# A helical minibinder against ribosomal protein uL11c

The starting design was an 83-residue minibinder that set three of its helices and a loop against a patch of loops and helices on its target, large ribosomal subunit protein uL11c from land plants.

Target sequence: MAPPKPGGKPKKVVGMIKLALEAGKATPAPPVGPALGSKGVNIMAFCKDYNARTADKAGFVIPVEITVYDDKSFTFILKTPHASVLLLKAAGVEKGSKDPKLEKVVKITIEQLRAIAAEKLPDLNCSSIESTMRIIAGTAANMGIEVDPPVLAPKRRNLCNPILVT

Starting binder sequence: SEFMELVRDFMNLMRDVARDLVRDGKKPAYVAEAFRQFHAAFSAESMAREAREYREKGTVEEARRDMRELMAAMVERERRRHQ

Predicted starting complex, target first:
Amino acid sequence: MAPPKPGGKPKKVVGMIKLALEAGKATPAPPVGPALGSKGVNIMAFCKDYNARTADKAGFVIPVEITVYDDKSFTFILKTPHASVLLLKAAGVEKGSKDPKLEKVVKITIEQLRAIAAEKLPDLNCSSIESTMRIIAGTAANMGIEVDPPVLAPKRRNLCNPILVT
Amino acid sequence: SEFMELVRDFMNLMRDVARDLVRDGKKPAYVAEAFRQFHAAFSAESMAREAREYREKGTVEEARRDMRELMAAMVERERRRHQ
């Protein structure tokens, strides 16, 4: 979208590849290599670029959208990781609990929750970080992760909202 | 033909990297599986394309280093799967 300066023709998009890869751990192994190779993309160059751009996000699975152009060049954009992945990393748990009642409660701080919410806000259809925090806190509860202290935004108890007062 | 030379060059680079990993103490069984997966990721056409690029740009040693990093990561993934 930012156009090149003069002298260049706009490149035409001939394909798009959507993958979810671990940050810093992209390898040519399927499905990466065959997906890129069928489009004529340099597989090792993508792996190198992806790993360099995601080195600071180790431990997350990051969705990537790869755009392939008619001259076999490519660009890619990184999406934010799913909230469940961010929550597991913040809690220091490699596996989620399916029995939150019978398992030890894993806790995160409200500041960790806020950081996750800030990161997800651009990807969510929410107008505020407080609403985003509530959504992500709900996801955490479903996984057996408790936020300490609890999120203080009451659902229907916000008397400052004129619509809800009536 | 140049195409077959490029494919062979890429395959030789892969073999060199795998041998180096074994010499560096990686278990041969994990290296063999990583090699197979790495090989499966490339068609002959993609091997030739990759080799043409590093030969024309004179970046063979950079390609070797990048390949070693990628294959080593695959070896480590295999090691973790068997623990």

All structures were modelled, and each gain, loss or tie in binding was computed, not measured.

At the centre, binder Phe38, Ala41, Phe42 and Leu70 gathered around the target's loop residue Pro28, while binder Phe42, Met67 and Leu70 met its helical Met44. At the edges, binder Glu50 hydrogen-bonded to target Asn42 and the backbone of Ile43 and Met44, binder Asp66 formed a salt bridge with target Lys48, and binder Met74 rested on target Thr27. Every change below was made in the binder.

## Mutant 1: p.Leu70Glu and p.Arg77Met

With p.Leu70Glu and p.Arg77Met in helix 4, the mutant ranked far lower than the starting design. Binder Leu70 had lain against target Pro28, Met44 and Cys47, whereas binder Arg77 had only grazed the surface. No reliable pose emerged, but the cost of burying a carboxylate among nonpolar groups was a likely cause.

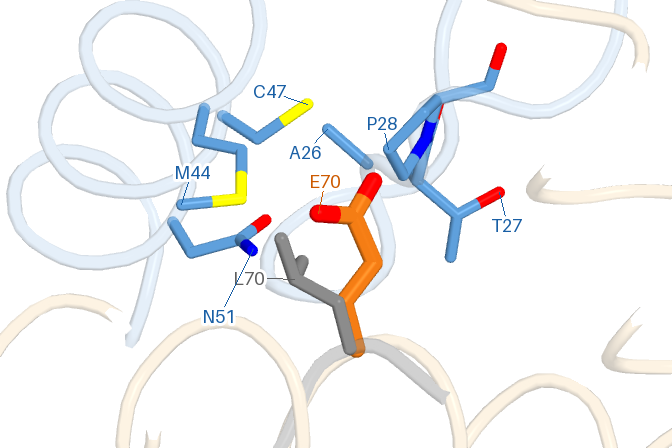
Binder change p.Leu70Glu is overlaid on the earlier pose, with the old side chain gray, the new one orange, and target residues including Pro28, Met44 and Cys47 blue. Only one of the repeated predictions is pictured each time, with dashes for its possible hydrogen bonds; the discussion ignores those that don't recur across predictions.

## Mutant 2: p.Glu50Tyr and p.Asp66Gly

Predicted affinity fell sharply with p.Glu50Tyr and p.Asp66Gly. The binder could not be placed with confidence. It had given up both the helix 3 carboxylate that bonded to the target backbone and a helix 4 partner for target Lys48, and glycine may also have loosened that helix.

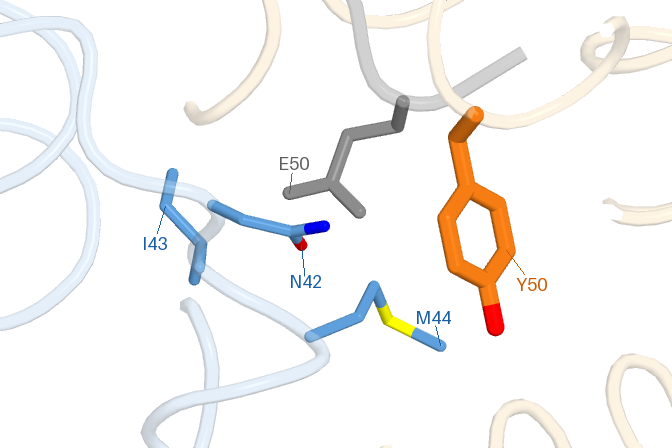
Binder change p.Glu50Tyr is shown with target Asn42, Ile43 and Met44.

## Mutant 3: p.Ala63Val and p.Arg77Gln

The helix 4 pair p.Ala63Val and p.Arg77Gln left the ranking about the same. Valine reached target Met44 more fully than alanine had, and glutamine, like arginine, only brushed the loop around target Thr27. Binder Glu50 lost its hydrogen bond to the target's Met44 backbone, perhaps offsetting the added packing.

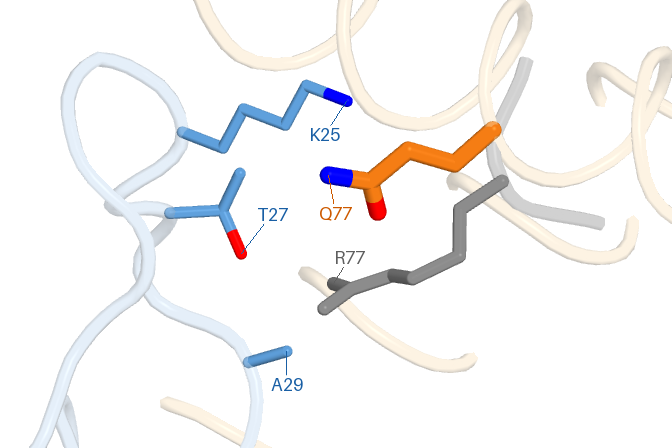
Binder change p.Arg77Gln appears beside target Lys25, Thr27 and Ala29.

## Mutant 4: p.Ala41Phe and p.Phe42Leu

Together, p.Ala41Phe and p.Phe42Leu were computed to be strongly unfavorable. Both original residues had touched target Pro28, and the phenylalanine had also covered target Ile43 and Met44. With no dependable pose to inspect, crowding at binder position 41 and loss of the ring at 42 both remained plausible causes.

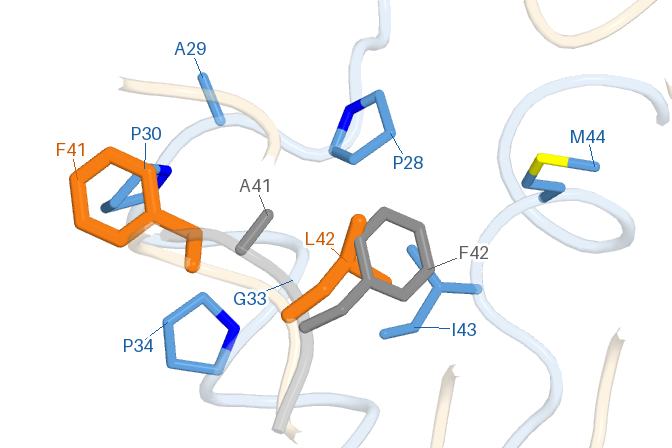
Binder changes p.Ala41Phe and p.Phe42Leu are laid onto the earlier pose near target Pro28, Pro34, Ile43 and Met44.

## Mutant 5: p.Arg49Lys and p.Leu70Met

The modelled interface deteriorated with p.Arg49Lys and p.Leu70Met. In helix 3, lysine lost the arginine's contact with target Gly40. Methionine kept the leucine's partners and added target Thr27, so a longer reach did not ensure a better result. Its flexible chain may have fitted less snugly, although neither change was tested alone.

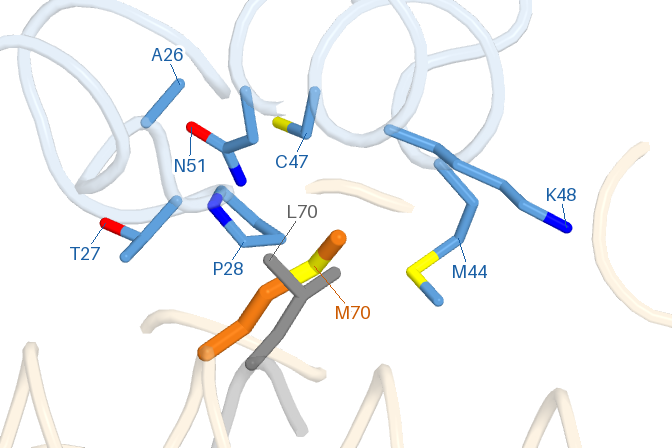
Binder change p.Leu70Met is drawn among target Thr27, Pro28, Met44 and Cys47.

## Mutant 6: p.Phe38Val and p.Phe42Leu

The mutant carrying p.Phe38Val and p.Phe42Leu ranked far lower. It removed two aromatic rings from target Pro28 and had no trustworthy bound arrangement. Aromatic faces pack well against proline, and the smaller replacements probably could not fill that space.

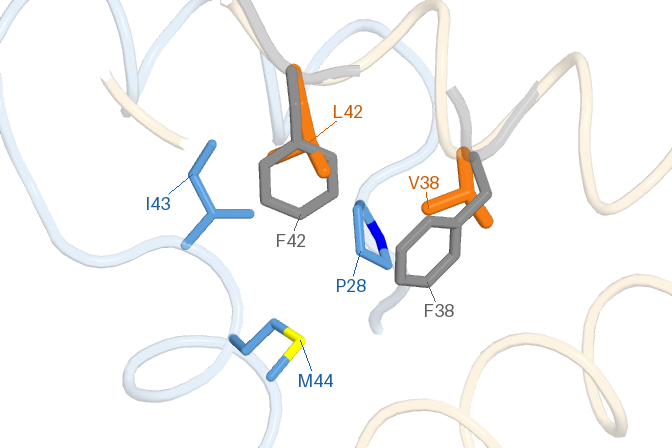
Binder changes p.Phe38Val and p.Phe42Leu are superimposed on the earlier pose with target Pro28, Ile43 and Met44.

## Mutant 7: p.Arg49Leu and p.Asp66Gln

After p.Arg49Leu and p.Asp66Gln, predicted affinity fell. Leucine lost the contact with target Gly40 and merely skimmed Asn42. Glutamine stayed against target Lys48 and gained a hydrogen bond to the Met44 backbone, but being neutral it formed no salt bridge. Either loss could have contributed.

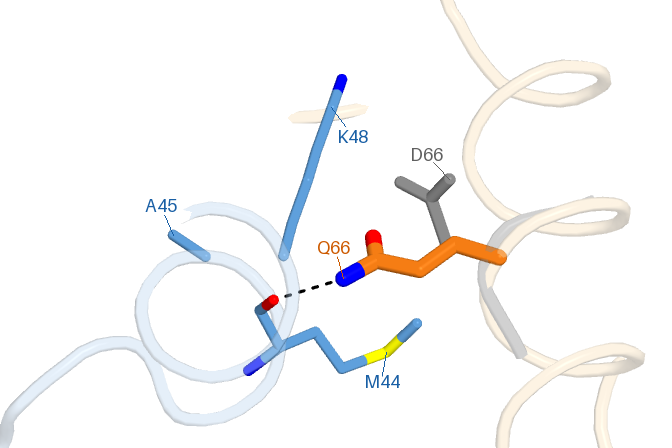
Binder change p.Asp66Gln is shown with target Met44, Ala45 and Lys48.

## Mutant 8: p.Asp66Thr and p.Leu70Val

Combining p.Asp66Thr with p.Leu70Val was computed to be unfavorable. Threonine gave up the salt bridge to target Lys48, valine touched target Thr27 but no longer Cys47, and binder Met67 came away from target Met44. Both new residues branch at the beta carbon, which may also have suited helix 4 poorly. The starting design remained the running best.

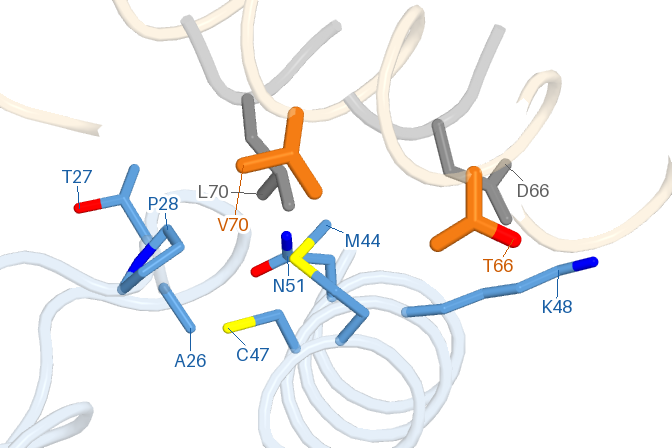
Binder changes p.Asp66Thr and p.Leu70Val appear with target Thr27, Pro28, Met44, Cys47 and Lys48.

## Mutant 9: p.Ala41Gly and p.Met74Asp

Predicted affinity rose sharply with p.Ala41Gly and p.Met74Asp, and both entered the running best. Where alanine had pressed on target Pro28, glycine lay lightly along Pro28, Ala29, Pro30, Gly33, Pro34 and Ile43. Binder Ala40 now met target Pro30, suggesting that removing a methyl group let helix 2 settle closer. Aspartate kept the methionine's contact with target Thr27 and added a hydrogen bond. This comparison could not separate the two effects.

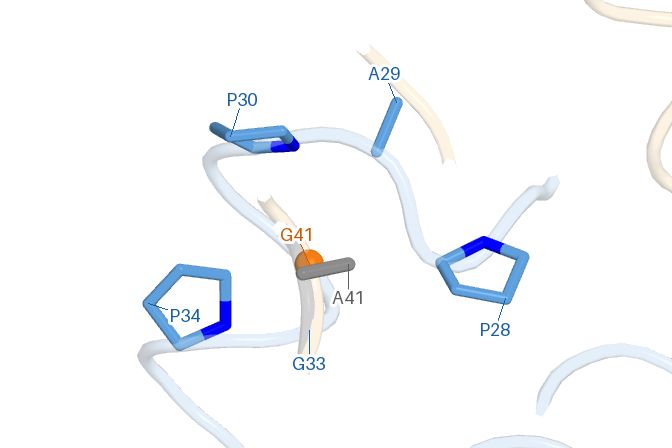
Binder change p.Ala41Gly is drawn against target Pro28, Ala29, Pro30, Gly33 and Pro34.

## Mutant 10: p.Phe42Tyr and p.Tyr54Met

With p.Phe42Tyr and p.Tyr54Met, the mutant ranked about level with the new running best and was not kept. Binder Tyr42 held target Pro28 and Ile43 but left Met44, and methionine at binder position 54 had less contact with Met44 than tyrosine had. Binder Phe38 picked up that target residue, possibly compensating.

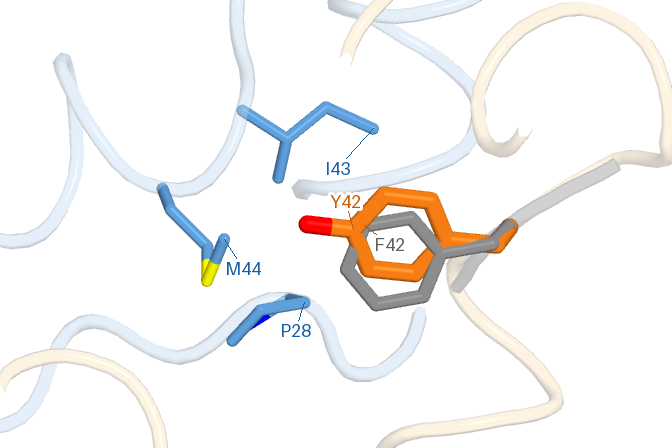
Binder change p.Phe42Tyr is shown beside target Pro28, Ile43 and Met44.

## Mutant 11: p.Gln37Glu and p.Asp74Met

Predicted affinity held roughly steady under p.Gln37Glu and p.Asp74Met, so the running best stood. Either residue at binder position 37 only skirted target Ala29 and Pro30. Restoring methionine removed the hydrogen bond to target Thr27 at no evident cost. Unless the glutamate masked a loss, this pointed to binder Gly41 as the main source of the gain in mutant 9.

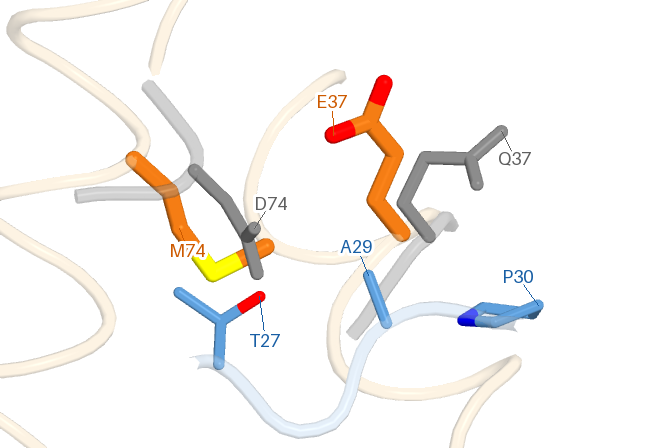
Binder changes p.Gln37Glu and p.Asp74Met appear with target Thr27, Ala29 and Pro30.

## Mutant 12: p.Phe42Thr and p.Leu70Gln

The changes p.Phe42Thr and p.Leu70Gln made the modelled interface deteriorate severely. No convincing pose remained. Polar side chains had replaced two hydrophobic residues that each bridged target Pro28 and Met44, probably undoing the central packing.

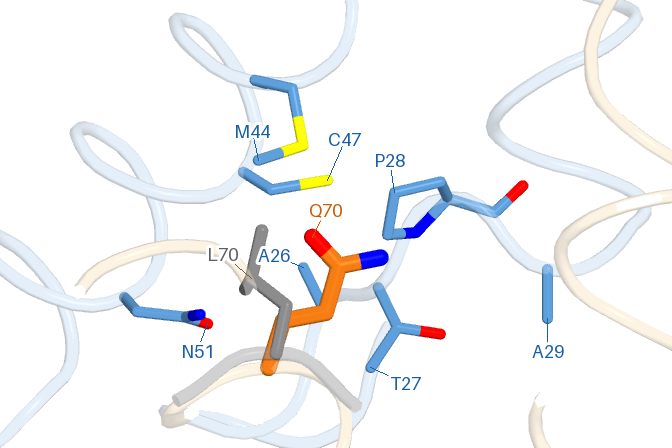
Binder change p.Leu70Gln is placed on the earlier pose near target Pro28, Met44 and Cys47.

## Mutant 13: p.Arg49Asn and p.Ala73Ile

The mutant with p.Arg49Asn and p.Ala73Ile ranked higher and became the running best. In helix 4, alanine had scarcely reached target Thr27, whereas isoleucine lay against both Lys25 and Thr27, polar residues whose carbon atoms still offer a packing surface. Asparagine lost the contact with target Gly40 and found no lasting replacement. The added packing was the more visible explanation, but neither change was isolated.

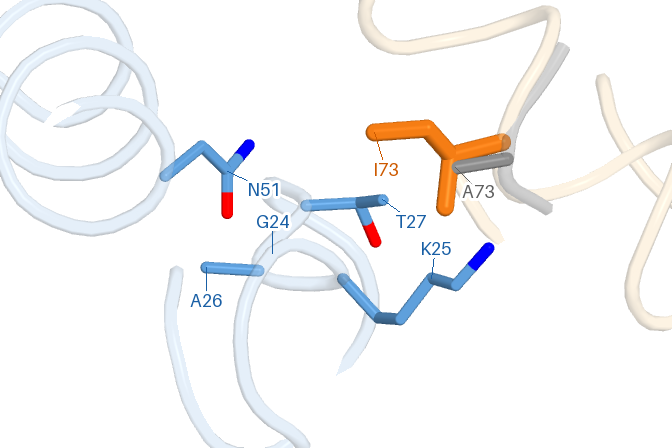
Binder change p.Ala73Ile is drawn with target Gly24, Lys25, Ala26, Thr27 and Asn51.

## Mutant 14: p.Glu50Tyr and p.Arg77Asp

Introducing p.Glu50Tyr and p.Arg77Asp made predicted affinity fall, and neither was kept. Glutamate had hydrogen-bonded to the backbone of target Ile43 and Met44, as suits a carboxylate at the start of a helix, but tyrosine kept only the Ile43 bond. Binder Arg77 had by now reached the backbone of target Lys25, a hydrogen bond that aspartate lost. Both losses may have mattered.

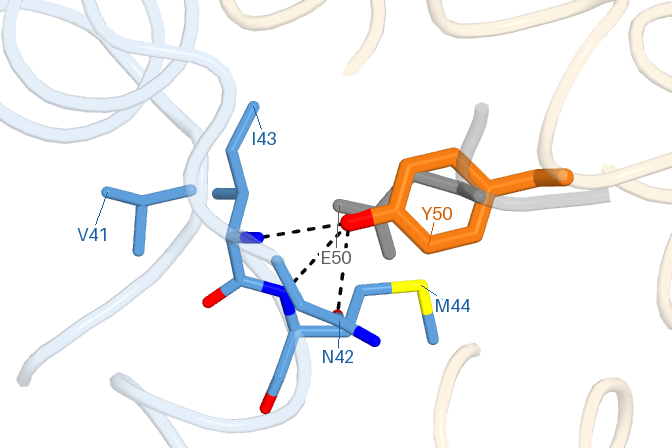
Binder change p.Glu50Tyr is shown near target Val41, Asn42, Ile43 and Met44.

## Mutant 15: p.Ala40Leu and p.Asp66Leu

The pair p.Ala40Leu and p.Asp66Leu was computed to be roughly neutral and was not carried forward. Binder Leu40 touched target Pro30 as alanine had. Binder Leu66 lost the salt bridge but lay against target Lys48 and Met44, suggesting that nonpolar packing could stand in for the charge pair.

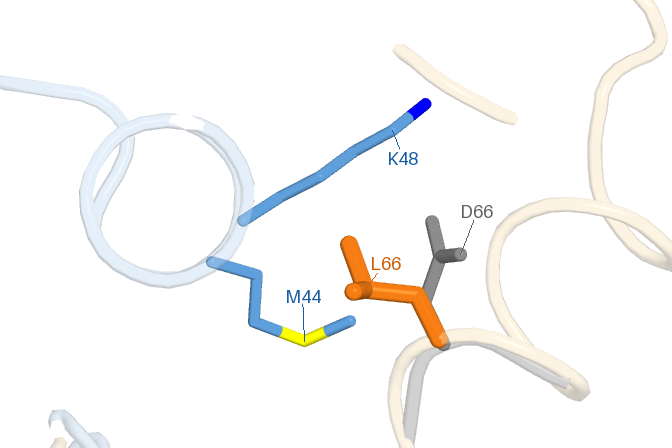
Binder change p.Asp66Leu appears with target Met44 and Lys48.

## The overall best design

Mutant 13 was the overall best, carrying p.Ala41Gly, p.Arg49Asn, p.Ala73Ile and p.Met74Asp. It ranked far higher than the start, with a confidently predicted interface.

Final binder sequence: SEFMELVRDFMNLMRDVARDLVRDGKKPAYVAEAFRQFHAGFSAESMANEAREYREKGTVEEARRDMRELMAIDVERERRRHQ

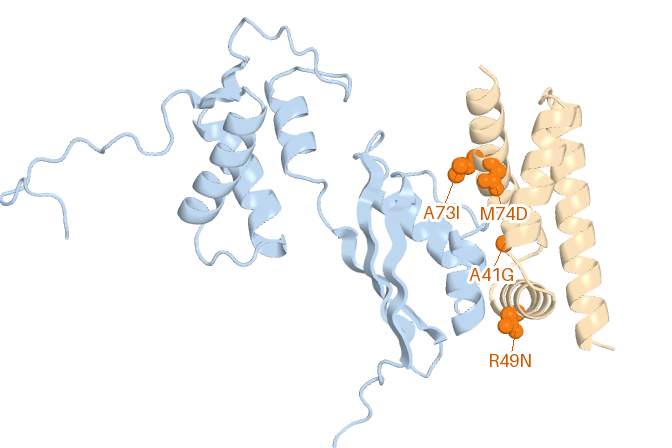
The final complex is shown with the target pale blue, the binder pale orange, and side chains that differ from the start as orange spheres.

## What this target wants from a binder

The predictions favored a hydrophobic centre over target Pro28, Ile43, Met44 and Cys47, built from binder Phe38, an aromatic residue at 42 and Leu70. Beside it they favored glycine at binder position 41, facing the target's proline-rich stretch, and isoleucine at 73, tested only alongside asparagine at 49.

At the binder's rim, they supported keeping Glu50 for its hydrogen bonds to the target backbone. Binder position 66 accepted aspartate or leucine, and 74 aspartate or methionine. Judging from paired changes, the binder features to avoid were polar residues at 70, smaller nonaromatic residues at 38 or 42, bulk at 41 and tyrosine at 50. Even methionine and valine at 70 appeared only in lower-ranking mutants.